User: The target is leucine-rich repeat-containing protein 20.

Target sequence: MLKKMGEAVARVARKVNETVESGSDTLDLAECKLVSFPIGIYKVLRNVSGQIHLITLANNELKSLTSKFMTTFSQLRELHLEGNFLHRLPSEVSALQHLKAIDLSRNQFQDFPEQLTALPALETINLEENEIVDVPVEKLAAMPALRSINLRFNPLNAEVRVIAPPLIKFDMLMSPEGARAPLP

Starting minibinder: MKLLREEKYRDYTIKVYKDEEGDFFVVAFFNAKPGEPPLQMMPLLFPGELTEEDYKEIFAEAKEIIDQIVE

The predicted pose of the binder on its target:
């Protein structure tokens, strides 16, 4: 078991080194069996973290992200977290002042991550296939840059479906009541 | 793997290892129950050796992760 986990860890180390050596603005850690963002990566990335504008952690086993992740990568424009086990975001997500797109689809959010409503540049939110029942419609409507939010395949309550149309002037995607996501 | 450092925190033991074959470090979280495999392992990606400052940062972040896991 430890040997197989060591091989997975080595794969992550190689991918991080590739970003450093290439000078890429993308950190690609998708499908790396991560249960948390790698501790200590910040020292390896210290000279390049300010130029990283896109991070994907898609299709891992993440249950949380830390405040240090958010403050370290405050220049992010895109953050891909789909296909994990997230159910909340740290309050420090507010540090992502340049974030334009976030994908949180196929996670375990039961409560809408309201911290996202404080992000001034956020244009796109994907929360498809979560367990969200209610959303802060007034706060969403007040977001200055938001153009699209995907809430398909969430068990949204009837009140949201009534309140949102007169308030929301951008694309708000919802499934018919009771619809389930297609199998992958 | 060679154990470098460990610390107990809440119901977990945090251990830092060096993988001598892969030239990298690993942080592992273990339950307080002896004999069980680690609940999590994750990379600690450093070139070179860890300083005392590095260990301080590593354990601080590990404790934050544990705090979020136990909710």

Every structure and binding effect here is a computer prediction, not a measurement.

The first mutant is Q40E/E64N. Binder Q40 rests on target V35, while binder E64 touches target T66 and hydrogen-bonds to S67. What happens?

Model: The pair is predicted to weaken binding, so the starting design remains the template. No reliable pose emerges, leaving the new contacts unknown and neither change singled out.

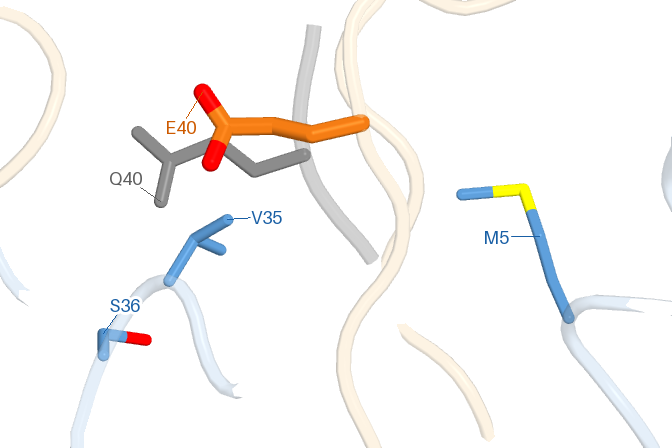
Q40E near target M5, V35 and S36, with the old side chain gray, the new one orange and target residues blue. Here and below, any dashes link polar atoms that lie close in one sampled model; the text follows the consensus of the predictions, so the two can differ.

User: What about I65V/E71Q? Binder I65 lies against target S36, I39 and T66, and binder E71 against target R88.

Model: Predicted binding is essentially unchanged. The smaller valine only grazes target S64 and T66, while the glutamine hydrogen-bonds to R88. A loss and a gain may cancel, but the template stays.

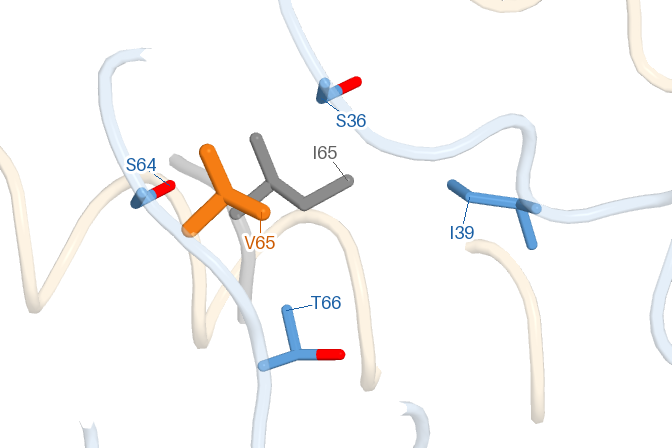
I65V beside target S36, I39, S64 and T66.

User: And D67R, at a binder helix position with no lasting target contact?

Model: Predicted affinity is about the same. Arginine finds no partner either, which probably explains why reversing the charge matters so little.

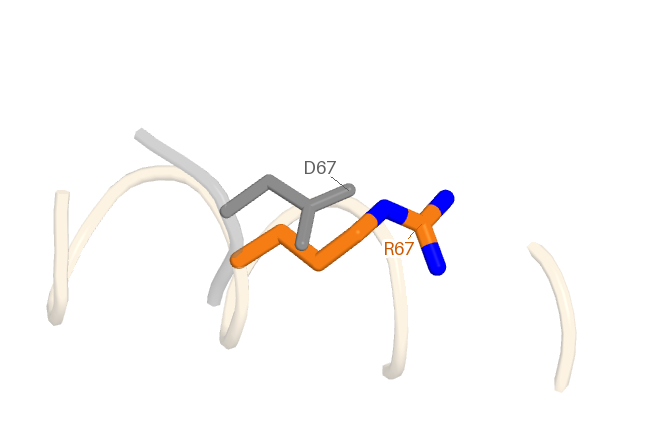
D67R, with no target residue close enough to draw.

User: Binder E61 touches target I39 and hydrogen-bonds to T66. What does E61Q do?

Model: The mutant is about as likely to bind, by the model, and is not kept. Glutamine stays against I39 but loses the hydrogen bond, suggesting that this bond is dispensable here.

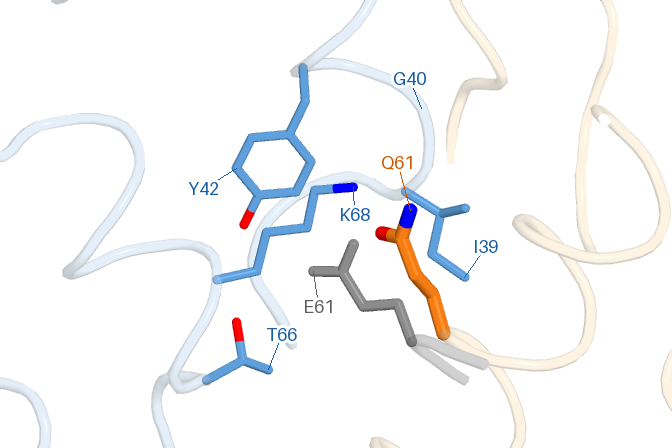
E61Q among target I39, G40, Y42, T66 and K68.

User: Binder P43 sits in a loop against target V9 and V12. How does P43N fare?

Model: Predicted binding hardly moves, so proline stays. Asparagine touches target V9 and P38, and its backbone hydrogen-bonds to that of I39. Unlike proline, it has a backbone NH to donate, which may offset contacts lost elsewhere.

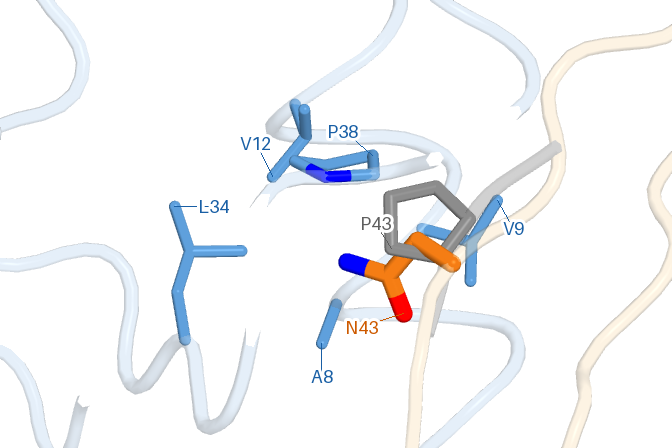
P43N near target A8, V9, V12, L34 and P38.

User: In the same loop, binder M41 touches target L2 and M5, and binder L44 touches target I39. What about M41R/L44I?

Model: Predicted affinity is similar, though the pose is too uncertain to show that either change is harmless. The template stands.

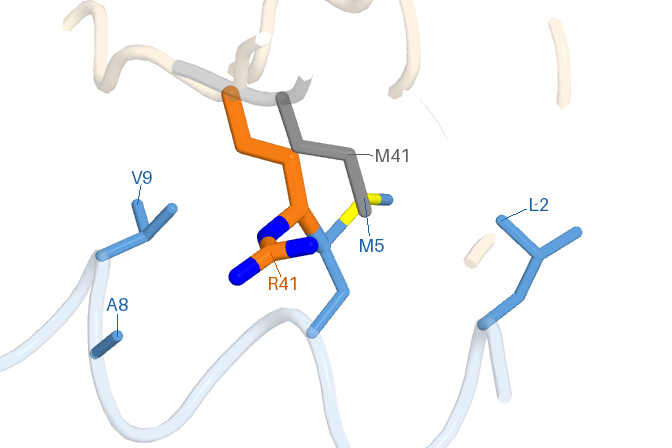
M41R near target L2, M5, A8 and V9.

User: Next is M42H/L44F. Binder M42 lies on target S36 and I39, and binder L44 also meets that I39.

Model: This pair is predicted to stabilize the complex and becomes the template. Histidine keeps the S36 contact and adds a hydrogen bond to it. Phenylalanine settles on target G40, displacing binder F46 there. A polar ring plausibly suits the serine, and glycine leaves room for a flat aromatic group, but the credit is shared.

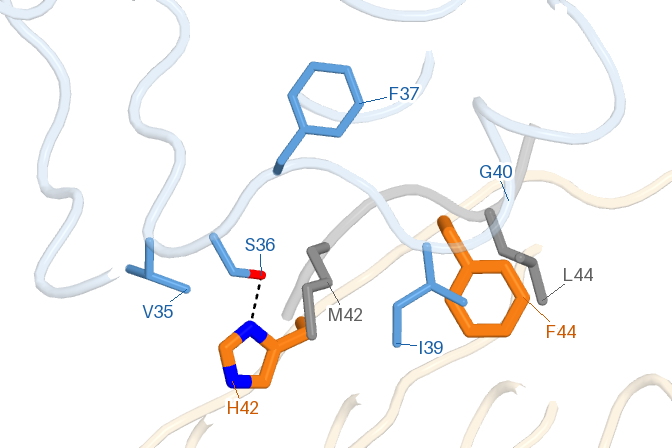
M42H and L44F with target V35, S36, F37, I39 and G40.

User: Binder F46 now leans on target K43. What does F46M do?

Model: It leaves predicted binding roughly where it was and is not carried forward. Methionine also rests on K43, so either nonpolar side chain seems able to cover the lysine's hydrocarbon stem in this template.

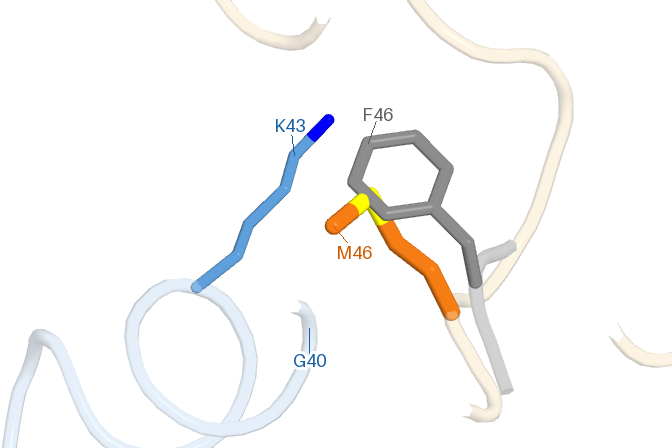
F46M beside target G40 and K43.

User: The binder's last residue, E71, forms a salt bridge with target R88. What about E71D?

Model: Predicted affinity is much higher, making this the new template. The salt bridge gives way to a backbone-mediated hydrogen bond with R88. Farther off, binder M41 moves from target M5 to I39, and binder H42 meets target L34 and hydrogen-bonds to the V35 backbone. That reseated loop may account for the gain, though the contacts don't show how a shorter terminal side chain causes it.

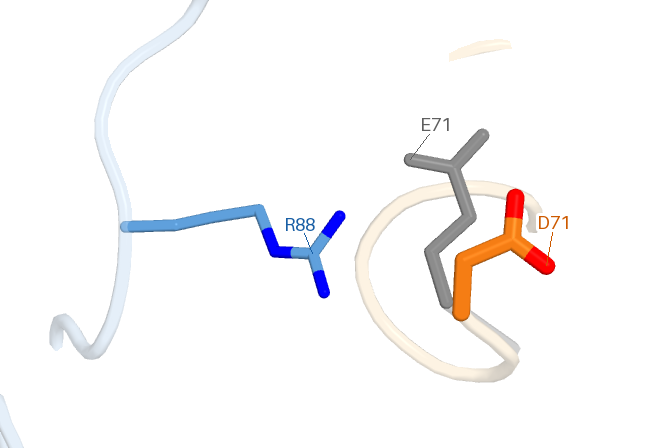
E71D beside target R88.

User: Binder F46 still touches target K43. What does F46M do on this template?

Model: Now predicted binding is sharply reduced, and phenylalanine stays. Methionine again reaches K43, but binder M41 leaves target I39 and binder H42 leaves target L34. The new loop arrangement may depend on the ring, so tolerance in one template need not transfer to another.

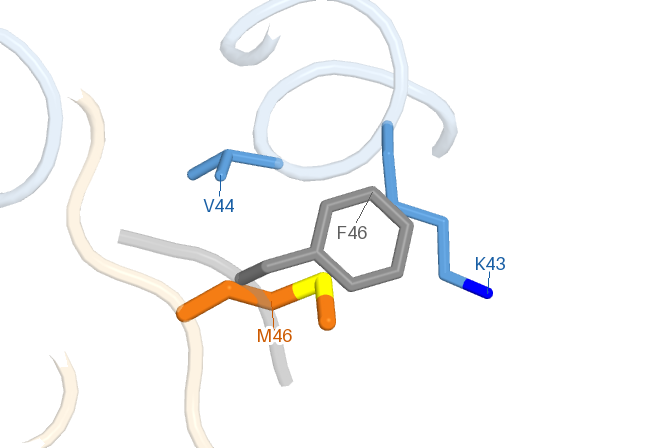
F46M near target K43 and V44, with the old binder laid onto the new pose.

User: How about L39D/I65L? Binder L39 just brushes target K63, and binder I65 now only skims target S36, S64 and T66.

Model: The mutant is far less likely to bind, by the model, and is dropped. Leucine fits closely against target S36, I39 and T66, while aspartate finds no stable partner. Binder M41 and H42 lose their I39, L34 and V35 contacts. Either change could unsettle the loop, and closer packing at one spot does not compensate.

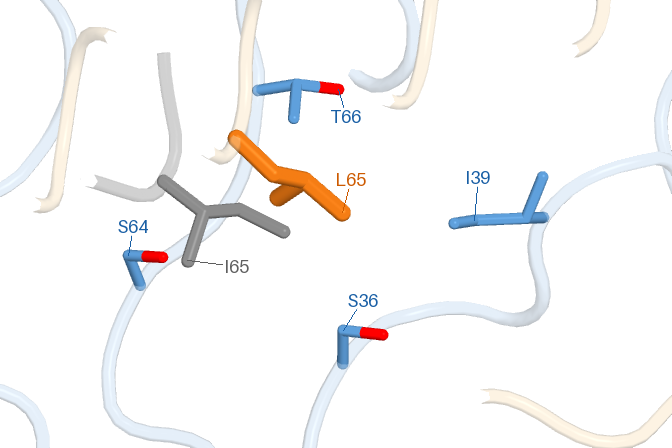
I65L among target S36, I39, S64 and T66.

User: Then D19E/E61G? Binder D19 grazes target L2, and binder E61 rests on target I39 and T66, hydrogen-bonding to the latter.

Model: Together they are predicted to destabilize the complex severely, so neither is kept. E19 has no lasting contact, glycine scarcely reaches I39, and the binder shifts. Glycine removes packing that glutamine preserved and tends to loosen helices, making it the likelier cause, although it is not tested alone.

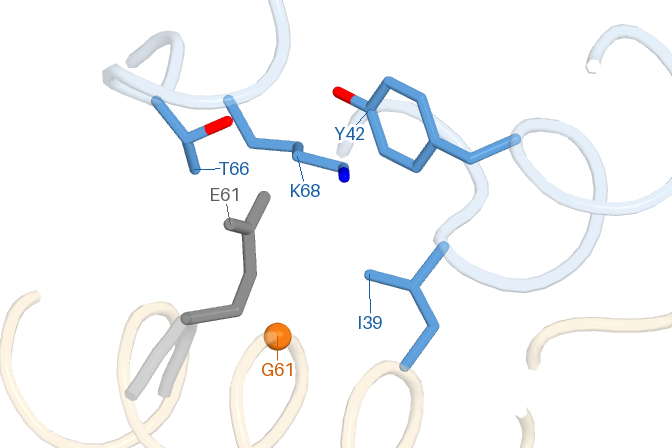
E61G near target I39, Y42, T66 and K68.

User: Binder E64 touches target T66 and S67, hydrogen-bonds to S67's side chain and backbone, and sits near the like-charged target E92. What does E64D do?

Model: Predicted affinity is much lower, and glutamate stays. Aspartate retains the hydrogen bonds but no longer packs against S67, and binder M41 and H42 again lose their I39, L34 and V35 contacts. Perhaps the shorter side chain reaches S67 only by pulling the binder out of position.

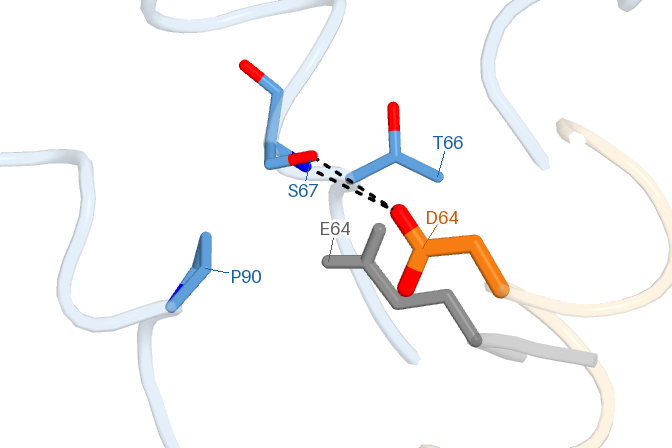
E64D with target T66, S67 and P90.

User: Binder L45 lies against target V9. What about L45P?

Model: It is predicted to weaken binding greatly and is set aside. Proline touches target A13 instead, and the same M41 and H42 contacts disappear. Its constrained backbone may bend the loop away from its favored shape.

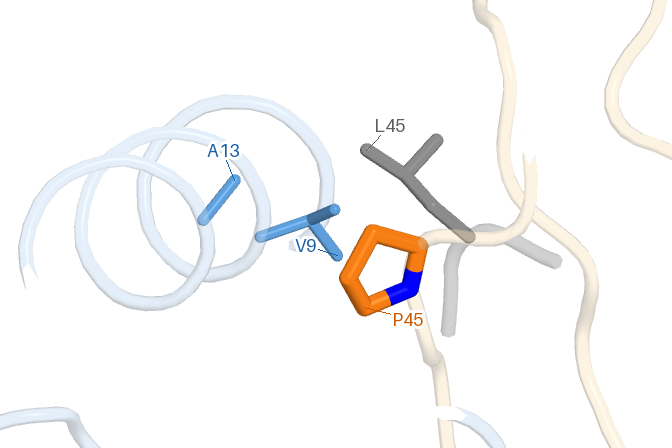
L45P beside target V9 and A13.

User: D54Y/E64N alters the binder's salt bridge to target K43 and its hydrogen bonds to target S67. What follows?

Model: Predicted binding is heavily reduced, leaving the template in place. There is no trustworthy pose to inspect. Tyrosine cannot form a salt bridge, and asparagine is short like aspartate, so both could contribute.

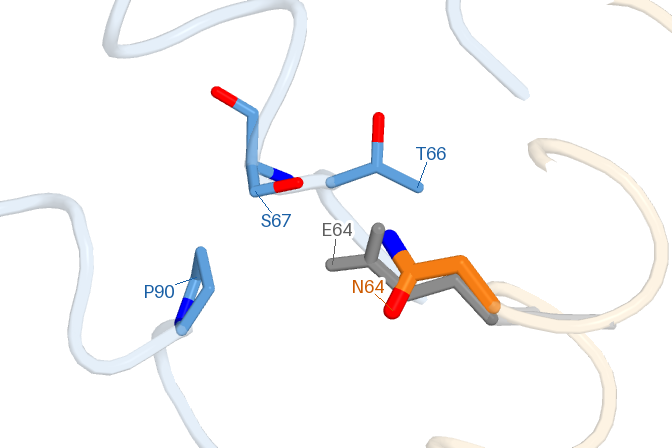
E64N near target T66, S67 and P90, with the mutant laid onto the earlier design's pose.

User: And Q40Y/E57H? Binder Q40 now only brushes target V35, and binder E57 lightly touches target I39, K43 and K68.

Model: By the model, this mutant is much less likely to bind, and it is discarded. Its placement is uncertain, so contacts offer no explanation. Losing an acid near the target's lysines may hurt, as may the bulky tyrosine.

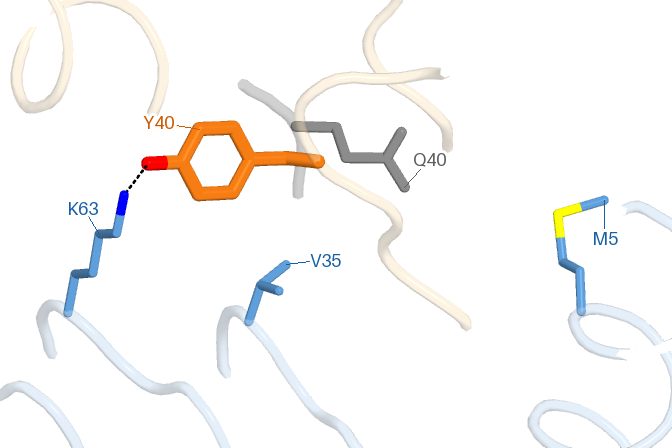
Q40Y near target M5, V35 and K63.

User: What about Y17F/E57D? Binder Y17, on a strand, has no regular target contact, and binder E57 has those light ones with target I39, K43 and K68.

Model: The pair is predicted to strengthen binding and becomes the template. F17 stays clear of the target, while D57 forms a salt bridge with target K68, and binder I65 settles against target S64. The shorter acid probably positions its charge better, though an indirect contribution from Y17F remains possible.

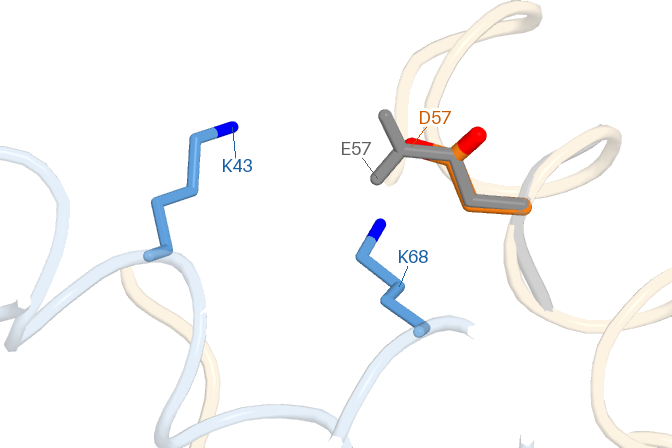
E57D with target K43 and K68.

User: How does F46M/E64D fare here, with binder F46 on target K43 and binder E64 against target T66 and S67?

Model: Predicted affinity is far lower, so the template holds. Methionine keeps K43, but aspartate touches only T66 and loses the S67 hydrogen bonds. Binder M41 and H42 also give up target I39, L34 and V35. The result fits the predicted cost of each change alone in the previous template.

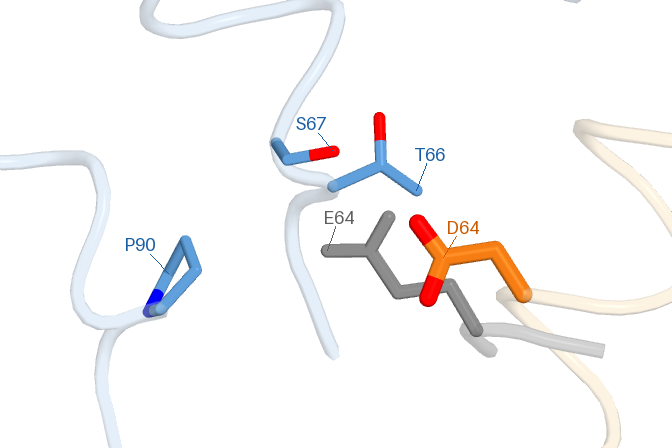
E64D beside target T66, S67 and P90.

User: Which design is best overall?

Model: The one carrying Y17F/M42H/L44F/E57D/E71D. Its predicted binding is greatly improved over the start, and its interface is modelled with confidence.

Final sequence: MKLLREEKYRDYTIKVFKDEEGDFFVVAFFNAKPGEPPLQMHPFLFPGELTEEDYKDIFAEAKEIIDQIVD

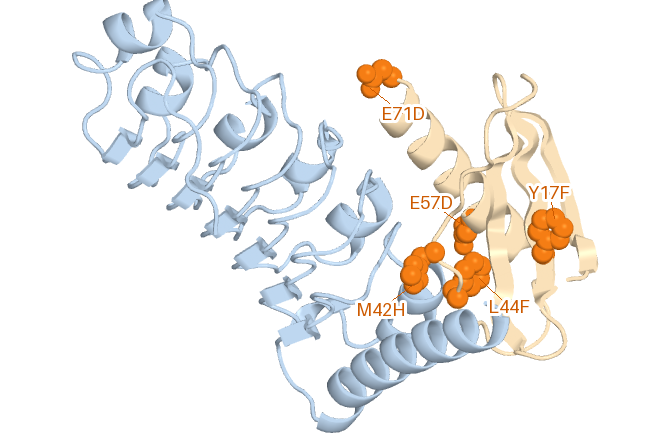
The final complex, with the target pale blue, the binder pale orange and side chains that differ from the start as orange spheres.

User: What does this target want from a binder?

Model: The predictions favor nonpolar cover for the target's helical surface: binder F24, P43 and L45 around target V9, binder M41, F44 and I58 on target I39, and binder F46 on target K43. Histidine at binder position 42 suits target L34, V35 and S36, offering both packing and hydrogen bonds.

Along the binder's helix, they favor aspartates at 54 and 57 facing target K43 and K68, a side chain at 61 long enough to reach target I39, and glutamate at 64 for target S67. The terminal position favors aspartate, which in the final design hydrogen-bonds to target H87.

They disfavor shortening binder E64, proline at 45, methionine at 46 once D71 is present and, less certainly, glycine at 61 or losing the acids at 54 and 57. Above all, they favor keeping binder M41 on target I39 and binder H42 on target L34, contacts that repeatedly vanish when predicted binding falls steeply.